Designing a minibinder against the phosphatase KdsC

The starting design is a helical minibinder of 67 residues that rests mainly on its third helix. Its target is KdsC, a 3-deoxy-D-manno-octulosonate 8-phosphate phosphatase from Gammaproteobacteria. All structures and outcomes here come from computer prediction rather than experiment.

Target: MAIPHIITDLGKRIQLLICDVDGVLTTGEIYLNNGDDEFKAFNVKDGLGIKLLMQNGIDVAVITARNSKVVARRMTELGVSHLYQGQQDKRLAYQELLTQLSLTSDHVAYVGDDLPDLAMMRESALGFAPADAVPLVRDQSDWALTACGGRGVVREIAHILLESQGKLDGIHAEYLNK

Starting design: SLEEHIARVRSILGRPVTPAFRAMLERALAALEAGKAKEALQLYKQYAIDHPNMPPGDRRNYRELMS

Predicted starting complex, target first:
Amino acid sequence: MAIPHIITDLGKRIQLLICDVDGVLTTGEIYLNNGDDEFKAFNVKDGLGIKLLMQNGIDVAVITARNSKVVARRMTELGVSHLYQGQQDKRLAYQELLTQLSLTSDHVAYVGDDLPDLAMMRESALGFAPADAVPLVRDQSDWALTACGGRGVVREIAHILLESQGKLDGIHAEYLNK
Amino acid sequence: SLEEHIARVRSILGRPVTPAFRAMLERALAALEAGKAKEALQLYKQYAIDHPNMPPGDRRNYRELMS
């Protein structure tokens, strides 16, 4: 429940959150038919979490192994411009993104749920795992979240990071004073 | 703050803890003093994985460490 002070201290320097899609922004379920259709369900609470981060100085990026038009549509809708799809080796996209943004891993938080995410989670200043992440990934994360994939994972991270940076109370006050 | 966390680690080091817990804390303190808070955090997490049945005194101190 209460976030350890060592986590909030690491959270103070975060300028970029990098998210996986499947098992993070979604439950990890992929609905396919015998044609070319693919369906994914995204969580609206994550949507606001992503917008709050970006509005408050913490950029958001997505790196995913799959290619999906619905992912591209969702990221466009949210204003997320840093989208890397079809990444067989996510480390390459990770390094390219940090170079593009002139960031080091010391300013990065990464959330992932499965083995391909481990390298970036361990390199980043903060590695988060959903509650239902693969056991090794949870164990190797810096903080295991209470939300499961597709059930508000990024919203929980937004809360942690914005609180760590002393921004959350101001955000809440803006909404309460409407 | 990191400084408050370092003080907490030093306070726990002044208590009776098992040799394994003490060794972990000494390594973590060295990492914290070198500005490597993530390394300290990973030592805490690995300790809990390796000692799921830690003695009650260590467990109480671990909870304080992670508060």
């Amino acid at each position: 429940m209460a976030i350890p002070h060592i986590i909030t201290d690491l959270g103070k320097r975060i300028q970029l959150l990098i998210c996986d899609v499947d098992g993070v922004l979604t439950t990890g379920e992929i609905y396919l038919n015998n044609g070319d259709d693919e369906f994914k369900a995204f969580n609206v609470k994550d949507g606001l979490g992503i917008k709050l981060l970006m509005q408050n100085g913490i950029d958001v990026a997505v790196i995913t192994a799959r290619n999906s038009k619905v992912v591209a549509r969702r990221m466009t809708e949210l204003g997320v411009s840093h989208l890397y799809q079809g990444q067989q080796d996510k480390r390459l996209a990770y390094q390219e993104l940090l170079t593009q943004l002139s960031l080091t891993s010391d300013h990065v938080a990464y959330v992932g749920d499965d083995l391909p995410d481990l390298a970036m989670m361990r390199e980043s200043a903060l590695g988060f795992a959903p509650a239902d992440a693969v056991p090794l990934v949870r164990d190797q994360s810096d903080w295991a979240l209470t939300a499961c994939g597709g059930r508000g994972v990024v919203r929980e991270i937004a809360h942690i990071l914005l609180e760590s940076q002393g921004k959350l109370d101001g955000i809440h006050a803006e909404y309460l004073n409407k | 703050s990191l400084e408050e966390h370092i003080a907490r680690v030093r306070s726990i080091l002044g208590r009776p803890v098992t040799p394994a817990f003490r060794a972990m804390l000494e390594r973590a303190l060295a990492a914290l003093e070198a500005g490597k808070a993530k390394e300290a955090l990973q030592l805490y997490k690995q300790y809990a994985i390796d000692h799921p049945n830690m003695p009650p005194g260590d467990r109480r101190n671990y909870r304080e460490l992670m508060s």

On that helix, binder A37 and L41 cover a hydrophobic patch formed by target I6, I7 and L10. Binder K38, Q42 and K45 make polar contacts around target D142, and binder I49 lies against target D139. Both ends of the binder meet the target's first helix. Mutations always refer to the binder, and each design is compared with the parent sequence, the best so far.

Problem 1. What follows from L2I, K38Q, Q42L and S67G together?

Solution. The design ranks far worse, and the model cannot place it reliably. K38 had hydrogen-bonded to the backbone of target M121, R122 and S124 and formed a salt bridge with target D142. Glutamine lacks that charge, and leucine cannot make Q42's hydrogen bonds to target S141 and D142. Either loss could matter, as could the terminal mutations.

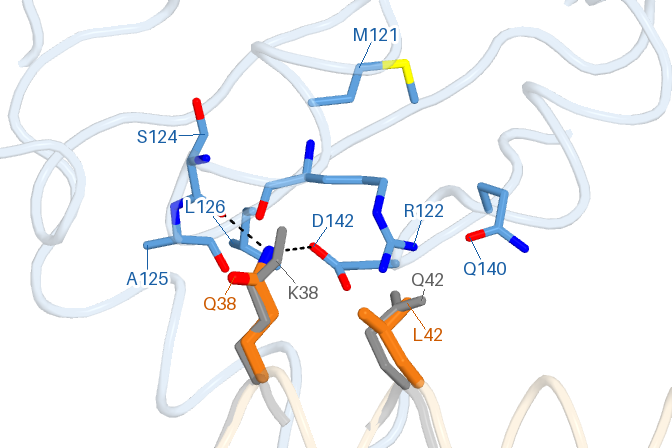
K38Q and Q42L near target M121, R122, S124 and D142, with old side chains gray, new ones orange and target residues blue. These views use one predicted model apiece and draw its polar contacts as dashes; the text follows the consensus of the predictions, so the two can differ.

Problem 2. How do K38R and the C-terminal S67Q fare?

Solution. Computed binding goes down sharply. Yet R38 keeps lysine's hydrogen bonds and salt bridge, and Q67 keeps a backbone bond to target H5. R38 shifts from target S124 and A125 toward L10, and binder K45 loses its bond to target R138. The broader arginine tip may fit poorly, but these contacts hardly explain so large a drop.

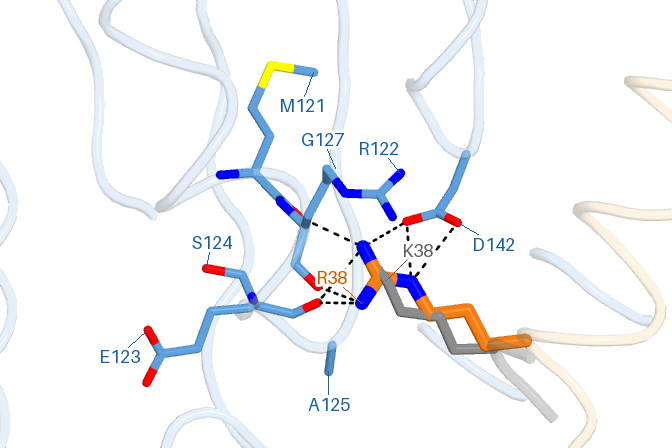
K38R beside target M121, R122, S124 and D142.

Problem 3. What about K38V with M66Y, in the fourth helix?

Solution. This is expected to be a much weaker binder, with no dependable placement. M66 only grazed target P4, so the likelier cause is valine, which is short and cannot make lysine's polar contacts.

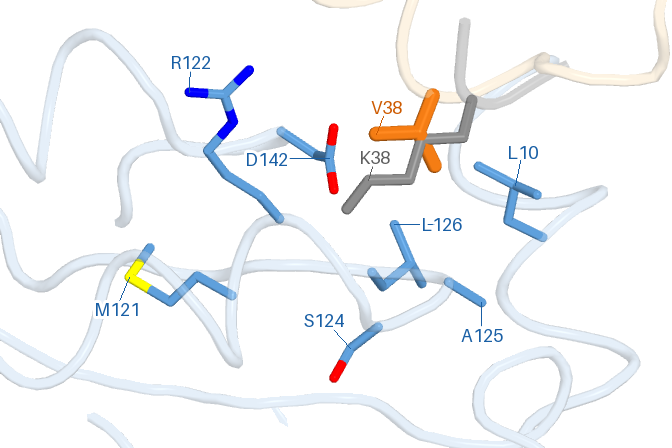
K38V with target M121, R122, S124 and D142.

Problem 4. How does the third helix take K38G and L41M?

Solution. The design ranks far worse, and its position is uncertain. Glycine removes the lysine side chain and tends to loosen helices. Methionine may also fit differently where L41 sat against target I6, I7 and D142.

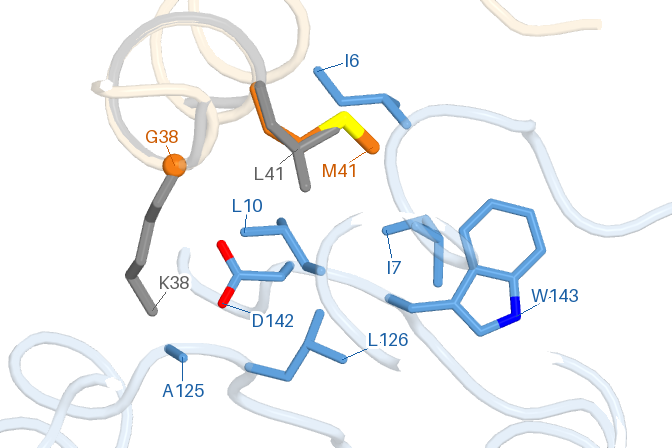
K38G and L41M, laid onto the earlier design's pose, near target I6, I7 and D142.

Problem 5. What is the effect of the neighboring mutations Y44I and K45L?

Solution. Computed binding goes up, and this becomes the parent sequence. Y44 only brushed target I6, and I44 makes no lasting contact. L45 still leans on target D142 but gives up lysine's bonds to the target R138 and S141 backbone. Elsewhere, binder H5 gains a hydrogen bond to target D9 and binder Q46 one to target Q140, while binder L2, A37 and K38 lose some contact. The benefit may come from this resettling.

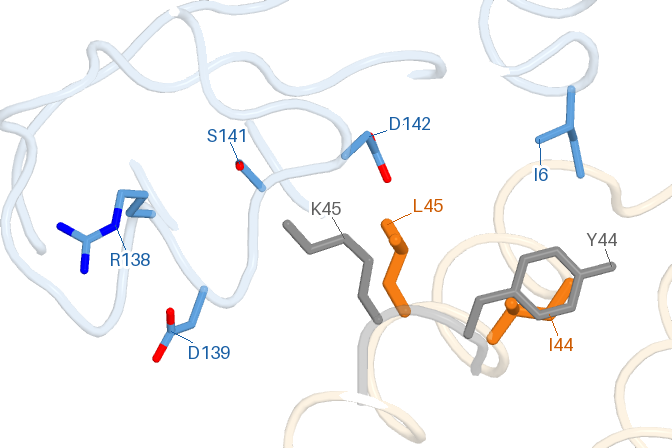
K45L and Y44I near target I6, R138, S141 and D142.

Problem 6. Where do Q46H and S67F leave the design?

Solution. It ranks worse. H46 loses glutamine's hydrogen bond to target Q140. F67 adds contact with target A2, I3 and P4, but one backbone bond to target H5 disappears. The added surface may not repay the lost polar contacts.

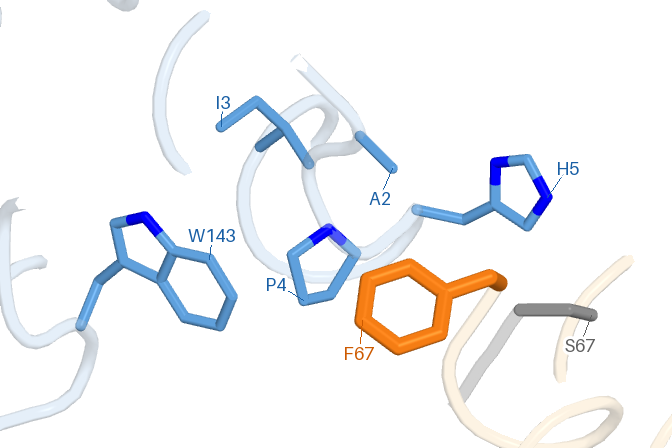
S67F beside target A2, I3, P4 and H5.

Problem 7. What happens with S1P, K38G, L41F and S67A?

Solution. Computed binding falls steeply, and no trustworthy arrangement emerges. Besides the missing lysine, phenylalanine may crowd target I6 and I7, and proline may disturb the backbone bond from binder S1 to target D9.

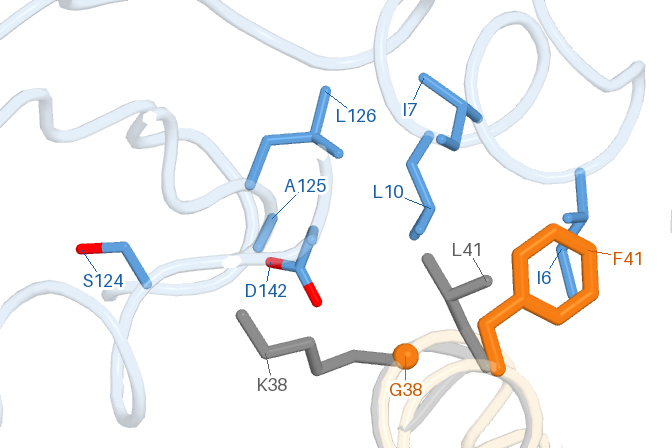
K38G and L41F, laid onto the earlier design's pose, near target I6, I7 and D142.

Problem 8. How do A37M and L45R, both on the third helix, compare?

Solution. The design is expected to be a stronger binder and becomes the parent sequence. Where alanine scarcely reached target I6 and L10, the longer methionine lies against target D9 and L10. R45 keeps contact with target D142 and restores a hydrogen bond to the target S141 backbone. Both plausibly help, though neither is tested alone.

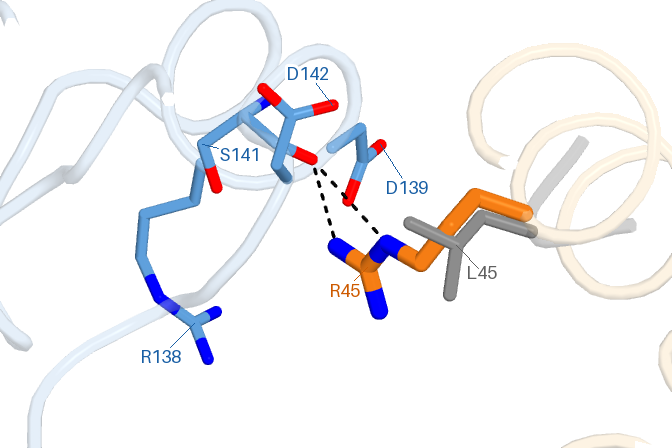
L45R beside target R138, D139, S141 and D142.

Problem 9. What do the aromatic mutations R45Y and I49F do?

Solution. The design ranks far worse, with no credible docking. R45 had bonded to target S141, and I49 had rested on target D139. Rigid rings may suit this acidic stretch poorly, and the positive charge near target D142 is gone.

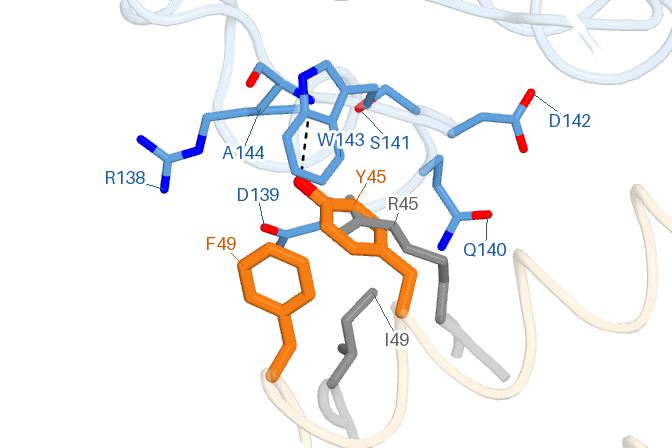
R45Y and I49F near target D139, S141 and D142.

Problem 10. What results from K38Y, L41E, Q42N and Q46N?

Solution. Computed binding drops heavily, leaving the placement unresolved. The lysine's salt bridge cannot form, and glutamate brings negative charge to a site between target I6, I7 and the acidic D142. The shorter asparagines may miss the glutamines' partners, target R122 and Q140.

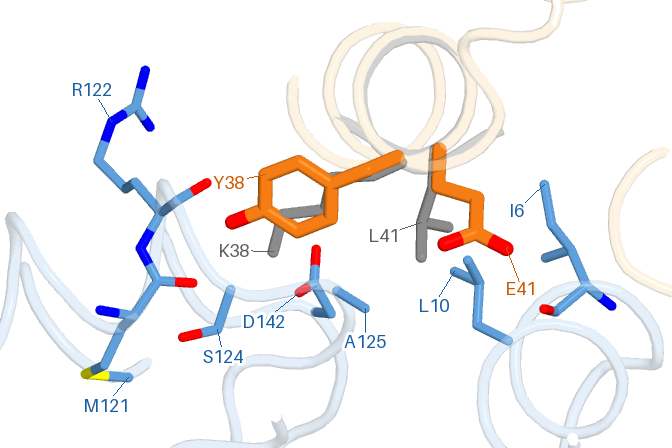
K38Y and L41E, laid onto the earlier design's pose, near target I6, R122 and D142.

Problem 11. How does R45K fare alongside M66P?

Solution. This is expected to be a far weaker binder. K45 still touches target D142 but loses the bond to target S141. P66 shifts from target P4 to I6, binder S67 loses its backbone bonds to target H5, and binder L41 leaves target I7. Since lysine made that S141 bond in the starting design, proline distorting the helix end seems the likelier cause.

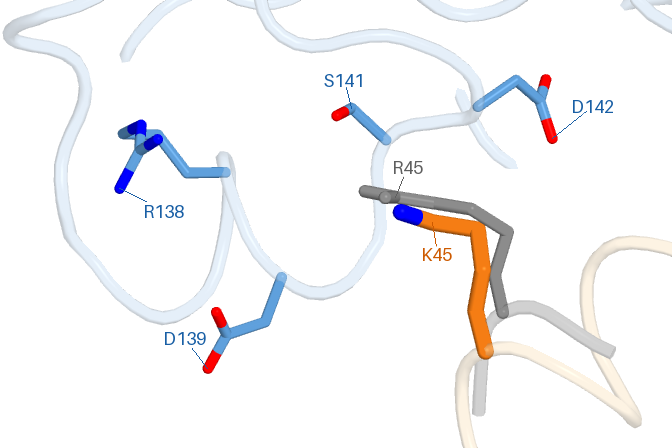
R45K beside target R138, D139, S141 and D142.

Problem 12. What comes of S1F, R8T, K38Q and M66R?

Solution. The design ranks far worse and finds no reliable position. Binder S1, R8 and M66 had made peripheral contacts with target D9, H5 and P4, respectively. Losing the charge at 38 is again a suspect.

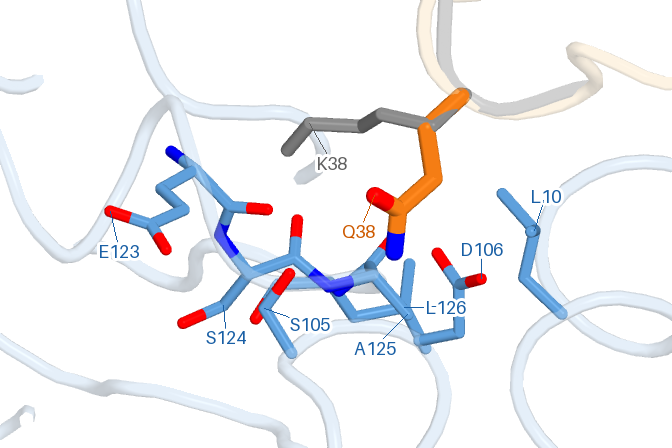
K38Q, laid onto the earlier design's pose, near target L10, S124 and A125.

Problem 13. What is the outcome of I44F, D50E, R63E and S67A?

Solution. Computed binding goes up, and all four enter the parent sequence. F44 just reaches target I6, positions 50 and 63 stay off the target, and A67 keeps serine's backbone bonds to target H5. Binder K38 gains a bond to the target R122 backbone, and binder Q42 to that of target Q140 and S141. The effect may be indirect, through better seating of the third helix.

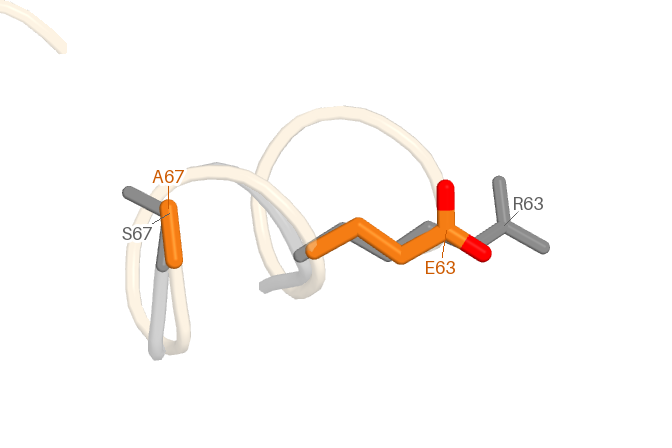
S67A and R63E, with no target residue close enough to be drawn.

Problem 14. How do the adjacent M37F and K38A perform?

Solution. The design is expected to bind much more weakly, and the model cannot settle its position. Alanine makes none of lysine's polar contacts, and phenylalanine may not follow target I6, D9 and L10 as flexible methionine did.

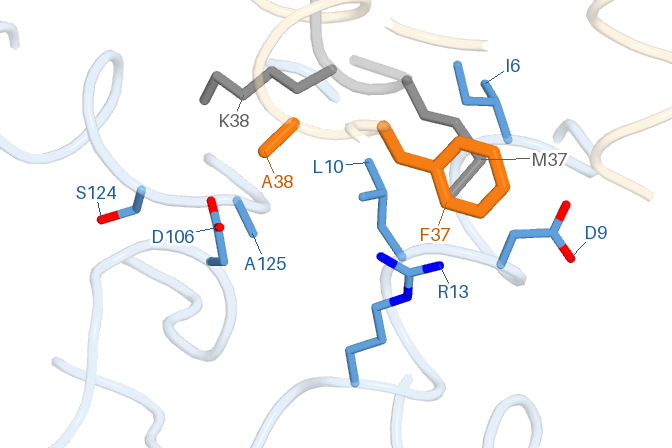
K38A and M37F near target I6, D9, L10 and S124.

Problem 15. What does H5I, in the first helix, do with K38Y?

Solution. The design ranks far worse, without a convincing placement. Isoleucine cannot make histidine's hydrogen bond to target D9, and bulky, neutral tyrosine probably cannot replace lysine between the target backbone and D142.

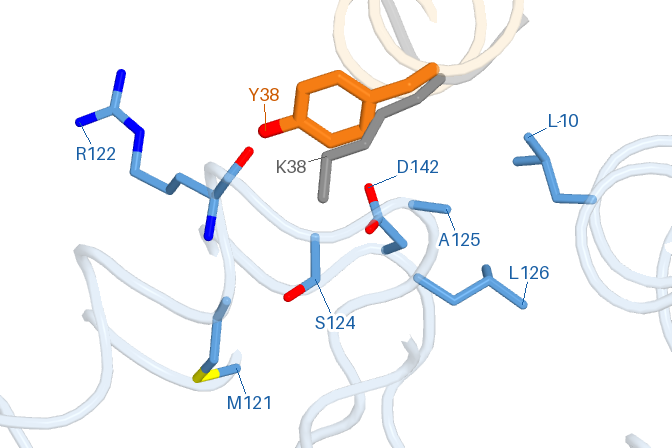
K38Y, laid onto the earlier design's pose, near target M121, R122, S124 and D142.

The best design is that of Problem 13. It ranks far better than the start, has a confidently predicted interface, and carries A37M, Y44F, K45R, D50E, R63E and S67A.

Final design: SLEEHIARVRSILGRPVTPAFRAMLERALAALEAGKMKEALQLFRQYAIEHPNMPPGDRRNYEELMA

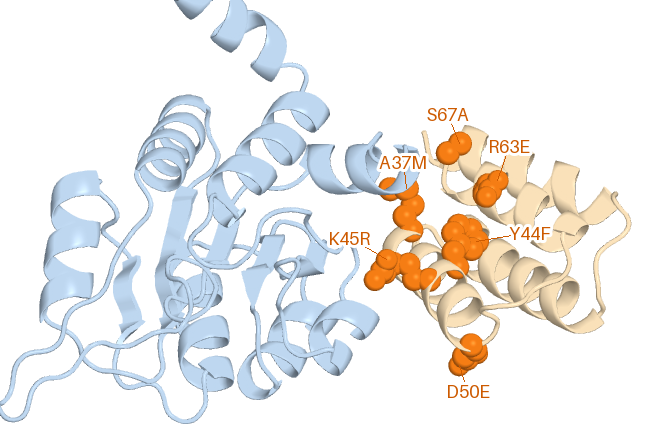
The final complex, with the target pale blue, the binder pale orange and side chains that differ from the start as orange spheres.

The predictions favor, above all, lysine at binder position 38, bonded to the backbone of target M121, R122 and S124 and paired with target D142. Every design replacing it ranks far worse, even with arginine, though each also carries other mutations. They favor methionine at 37 and leucine at 41 over target I6, I7 and L10, glutamines at 42 and 46 to hydrogen-bond along target D139 to D142, and isoleucine at 49 against target D139. Position 45 is more tolerant, with both leucine and arginine appearing in improved designs. At the edges, they favor binder H5 bonded to target D9 and a C-terminal backbone free to pair with target H5. On the evidence of combined mutations, they disfavor aromatic rings at 37, 38, 41, 45 and 49, negative charge at 41, and proline at 66.